# Interface mutations in a minibinder against probable prefoldin subunit 6

The starting design was a 94-residue minibinder that lay with its second strand paired along a strand of the target, probable prefoldin subunit 6 from Strongyloidea. All structures and binding effects described here were computed, not measured.

Target sequence: MSAEQLKAQFEEALQKYKEIENDREKYISNRQHLESQLTENTLVKSEFDFLEEDAKVYKLIGACLIRQDIAEARANVEKRLEYITAEMWVVKVIHVFHQNEMS

Starting binder sequence: SKVLMLVLIILIEKDDGDVDVIVIIQEAKTEEERRIGESFQQSENDGTVIVDFLVEVEEGEEVDVEKVAKIALKMKNLMKAGKLTKETAMKALQ

In silico complex, binder last:
């Protein structure tokens, strides 16, 4: 086996190791979020009982978000709390806004 | 310095098949709030859907409300068509 063949085999193994490690990290992260979601659904309910004074509440009217009075928003949150489902799952999104992307 | 903002989109199906959409934007102040913003929840009773996600902004800057409106509208249209699922909600967040 030539030195070039050994290098190629090593590089292939390294790439497969990286792929396996990336897949493992995704699995662990997803599992952690699912476990946190089961625990945090109880916390979500308790936190939405008391919207903070600096919370901004909007209603979608047409294609626009229109700022709302907090009292109306509370009624909608209380409806959510009455109808929380036992079936829960996680949408994982990391979204980053930079100053240059602000309109 | 960056600040994490929590965005909650609450989608409520009405009796006439229309969908009301409420959006709540606030700073993610606790570790629990920072984790919540990565969830999709659906009520078994009336099909109400809650989608949470985090937005990172520079200190002193605001969330782009027009971008959030576009996301919320996509989810509203999906829900009216009976197509709002975890996968389609995730795609709308992109």

Binder residues V21, V23 and I25 formed backbone hydrogen bonds with target L60, Y58 and K56, respectively. The binder's second helix covered target Y58, L60 and L65, while other segments reached target Y83, M88 and F97. Each variant was made from the best design so far, its parent, and compared with it. All mutations were in the binder.

## The paired strand and its surroundings

Together, E56M, V57L and A72E sharply lowered predicted binding, and no reliable pose remained. In the parent, binder E56 had made a backbone hydrogen bond with target F97, binder V57 had no steady contact, and binder A72 had grazed target L60. A charge beside that leucine may have been costly, but the mutations were not separated.

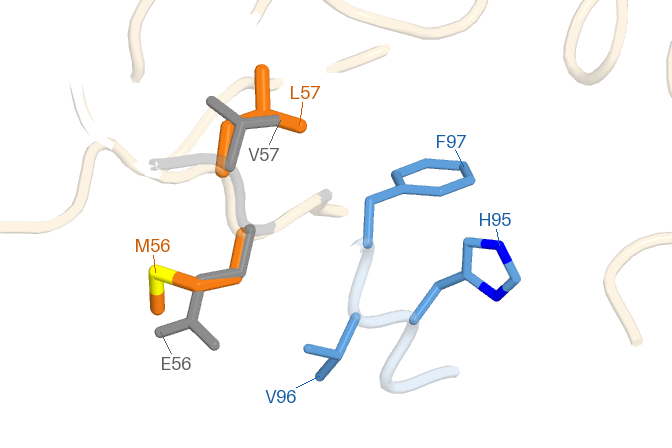
E56M and V57L overlaid on the parent's pose near target H95, V96 and F97, with old side chains gray, new ones orange and target residues blue. These views use one predicted model apiece and draw its polar contacts as dashes; some don't hold up in repeat predictions, and the text doesn't count them.

Variant V23E showed a loss of predicted affinity and could not be placed with confidence. The valine had paired with target Y58 through its backbone and rested against target L65. Glutamate probably suited this site poorly, being charged and less inclined to form a strand.

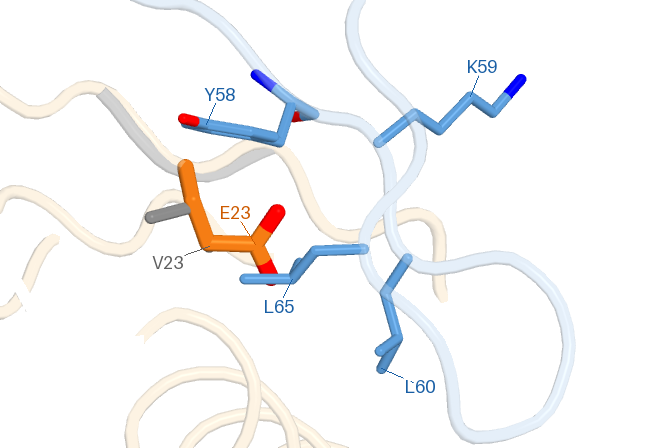
V23E overlaid on the parent's pose beside target Y58, K59, L60 and L65.

## The flanking strands and loops

After L8W, I50D and M90T, the binder was predicted to hold the target about as tightly as the parent did. In a shifted pose, W8 met target L51, whereas leucine had met F48. Binder D50 brushed target L43, and position 90 remained marginal at target V93. New contacts near the target's C-terminus brought no net advantage.

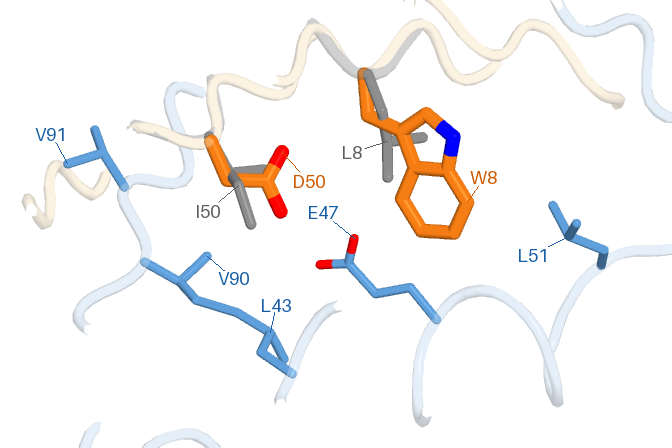
I50D and L8W near target L43, E47 and L51, with the parent overlaid on the new pose.

The combination I12K, I50M and L93N was neutral for predicted binding. None of these positions had made steady contact before. The pose shifted, setting M50 against target F48 and K12 just within reach of target R80, while N93 stayed clear. The starting design remained the parent.

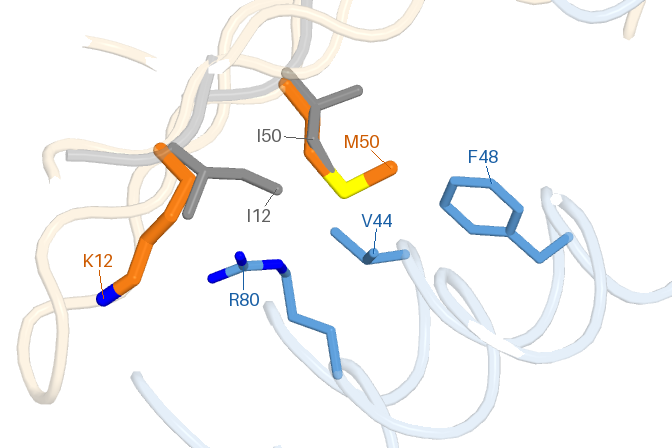
I50M and I12K near target V44, F48 and R80, with the parent overlaid on the new pose.

The loop mutation D46G raised predicted binding and was carried forward. Aspartate had leaned on target Y83, whereas glycine made no lasting contact and the binder adopted a different pose. There, binder S43, N45 and T48 hydrogen-bonded to target E40. Glycine's flexibility, or the removal of a negative charge, may have let the loop settle near this acidic residue.

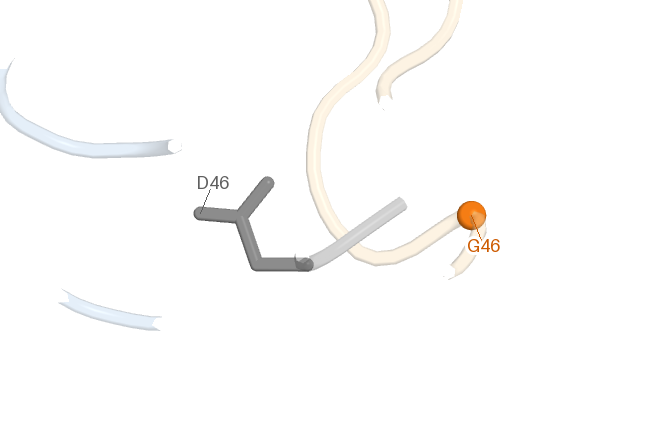
D46G with the parent overlaid on the new pose and no target residue near enough to draw.

The variant carrying Q26Y, S43K and T48K showed a large loss of predicted affinity and had no dependable pose. Binder Q26 had hydrogen-bonded to the backbone of target E52 and touched target A55, while S43 and T48 had engaged target E40. The larger side chains may have fitted poorly, despite the lysines' complementary charge, but no single mutation could be blamed.

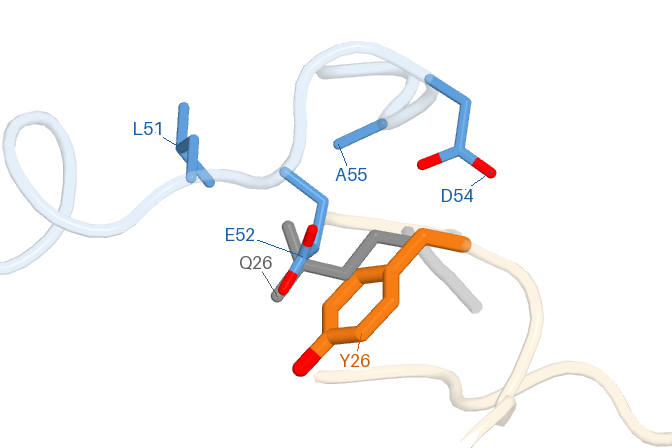
Q26Y beside target L51, E52, D54 and A55.

After K14L, the modelled grip on the target was about as tight as the parent's. Neither lysine nor leucine made steady contact from this first-strand position, which probably explained the indifference to charge.

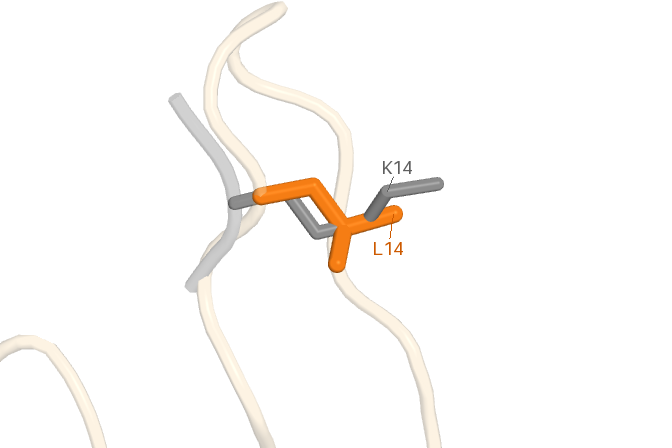
K14L, with no target residue close enough to show.

The computed effect of I12L on binding was neutral. Isoleucine had touched target V44, whereas leucine lay against target R80, and binder S43 and T48 lost their hydrogen bonds to target E40. Those bonds therefore appeared dispensable in this setting.

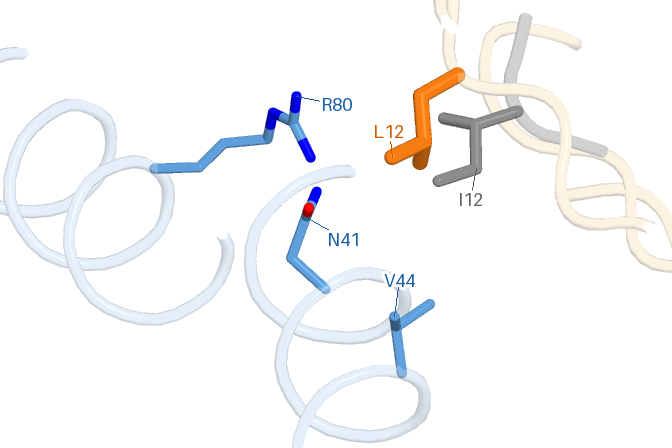
I12L among target N41, V44 and R80.

## The second helix and the acidic rim

In the second helix, A69D kept predicted binding steady. Aspartate retained alanine's contact with target L65 and added target C64. Elsewhere, binder D20 gained a salt bridge to target R80 while binder L73 left target L60, changes that may have offset each other.

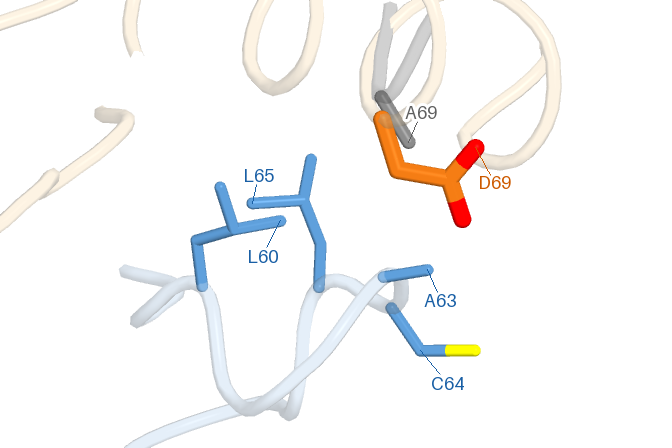
A69D beside target L60, A63, C64 and L65.

Variant L8H roughly matched the parent in predicted affinity. Leucine had only skimmed target E47, whereas histidine hydrogen-bonded to it and also met target F50. Binder D52 came close to the same glutamate, however, and their repulsion may have cancelled any benefit.

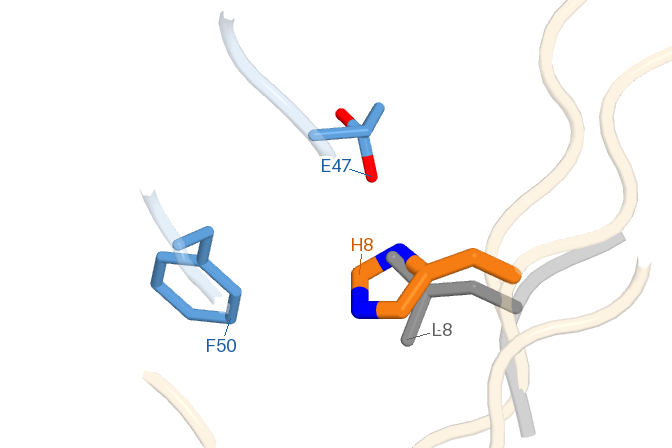
L8H beside target E47 and F50.

After Q26R, G47R and V65E, the binder was expected to hold on about as firmly as the parent. R26 gave up the bond to the target E52 backbone and lay against target F50 and A55. Position 47 traded a glancing contact with target E40 for one with H33, and E65 hydrogen-bonded to target Y58 but left target L65. Binder K29 also gained a salt bridge to target E52. The D46G design remained the parent.

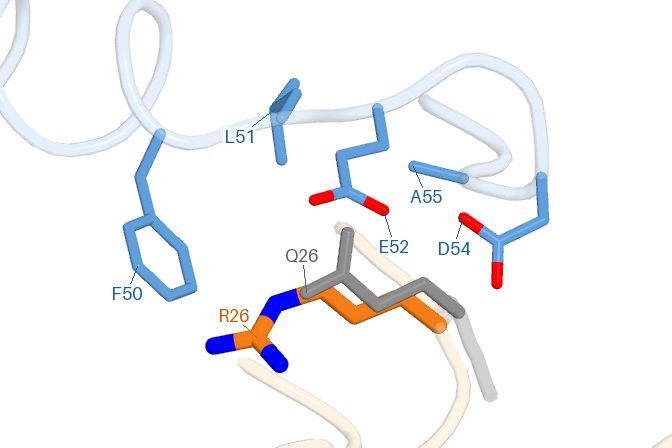
Q26R near target F50, E52 and A55.

## The sheet face and strand edge

Combining I12L, K14L and I22T was favorable for predicted binding, and all three were carried forward. Position 12 lost its contact with target V44, L14 grazed target H33, and T22 touched target F48, V57 and Y58 as lightly as isoleucine had. Elsewhere, binder I9 settled against target V44 and E47, binder A72 met target L60, and binder N45 lost its bond to target E40. Both leucine mutations had been neutral alone, so the gain arose from I22T or from the combination, perhaps through indirect repacking.

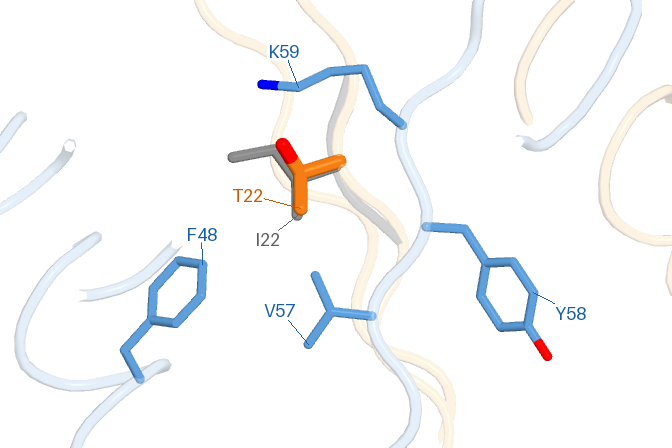
I22T near target F48, V57, Y58 and K59.

On this parent, Q26K greatly lowered predicted binding and left no reliable pose. Glutamine had bonded to the backbone of target E52 and rested on target A55. Neither losing that bond nor adding a positive charge fully explained the result, since arginine had been tolerated here alongside other mutations in the previous parent.

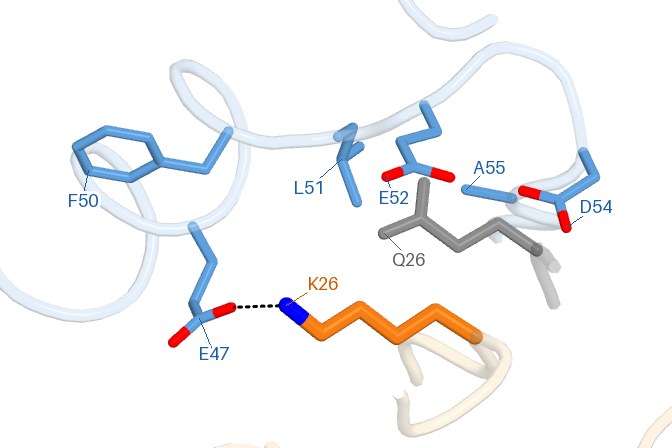
Q26K near target F50, L51, E52, D54 and A55.

Variant I50Y was on a par with the parent in predicted affinity. Tyrosine kept isoleucine's contact with target E47 but lost target L43. Binder I10 and L12 took over from I9 against the target helix, apparently an even exchange, and binder Q26 lost its bond to target E52 without a net penalty.

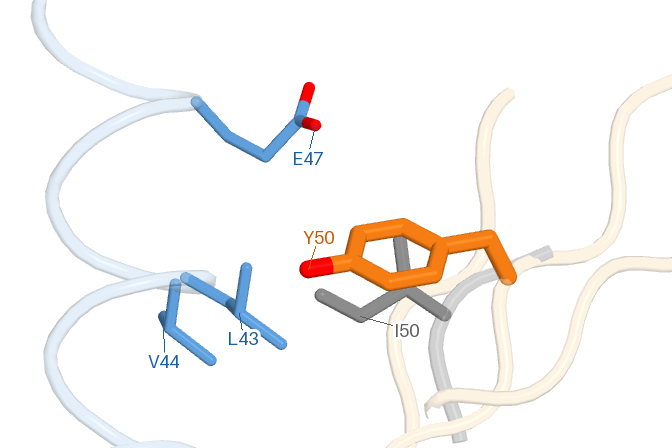
I50Y beside target L43, V44 and E47.

After V23A, the binder was predicted to hold the target far more loosely than the parent did, and its placement became uncertain. Alanine could in principle keep the backbone bond to target Y58, but offered less surface to target L65. Together with V23E, this suggested a need for valine's nonpolar bulk and strand preference.

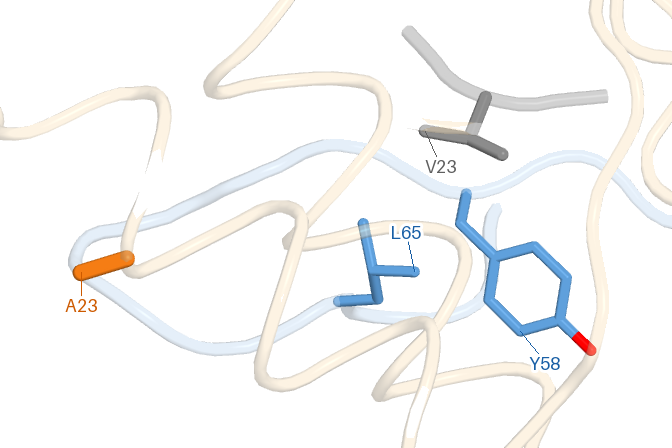
V23A overlaid on the parent's pose beside target Y58 and L65.

The effect of T48L on modelled binding was favorable, and the mutation was kept. Threonine had hydrogen-bonded to target E40, whereas leucine lay across target E40, L43 and V44. Covering this partly nonpolar helix surface probably outweighed the lost bond. Binder I10 also met target E47 and binder D20 formed a salt bridge with target R80, while binder I9 and I50 gave up contacts.

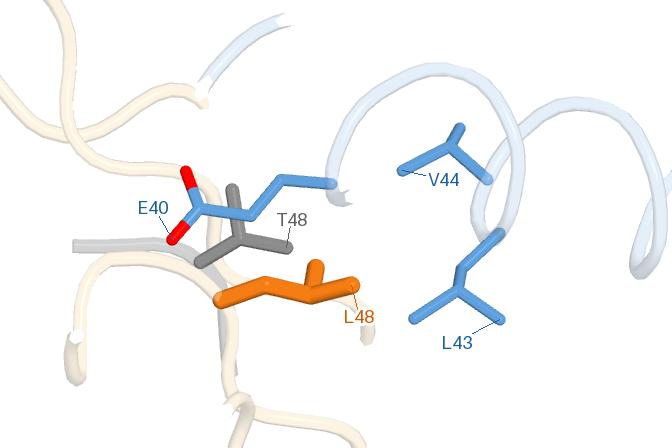
T48L beside target E40, L43 and V44.

## The whole interface

The best design carried I12L, K14L, I22T, D46G and T48L. It had a confidently modelled interface and was predicted to bind far better than the start.

Final binder sequence: SKVLMLVLIILLELDDGDVDVTVIIQEAKTEEERRIGESFQQSENGGLVIVDFLVEVEEGEEVDVEKVAKIALKMKNLMKAGKLTKETAMKALQ

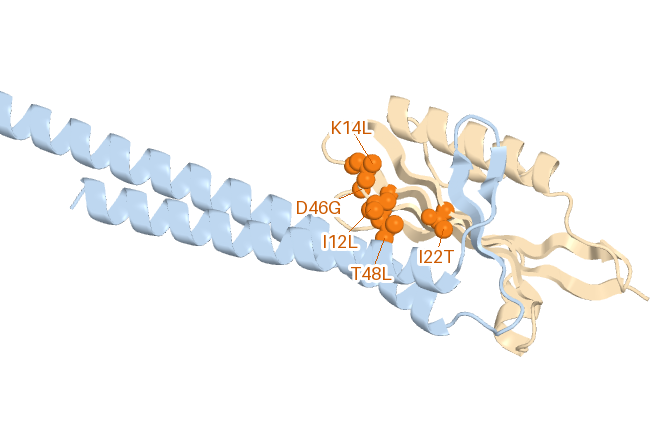
The final complex, with the target pale blue, the binder pale orange and side chains that differ from the start as orange spheres.

The predictions favored a binder that paired V21, V23 and I25 with the target strand from K56 to L60 and covered target Y58, L60 and L65 with its second helix. Within the binder, they preferred nonpolar, branched valine at 23, glycine at loop position 46, and leucine at 48 against target L43 and V44. Threonine at 22 was favored in company with leucines at 12 and 14, and glutamine was the safest choice at 26.

The predictions argued against alanine or glutamate at 23, lysine at 26, and the combinations E56M/V57L/A72E and Q26Y/S43K/T48K. Binder positions 8, 50 and 69 accepted quite different side chains without gain. Overall, added hydrogen bonds at the rim did less for predicted binding than a glycine in the loop and nonpolar coverage of the target helix.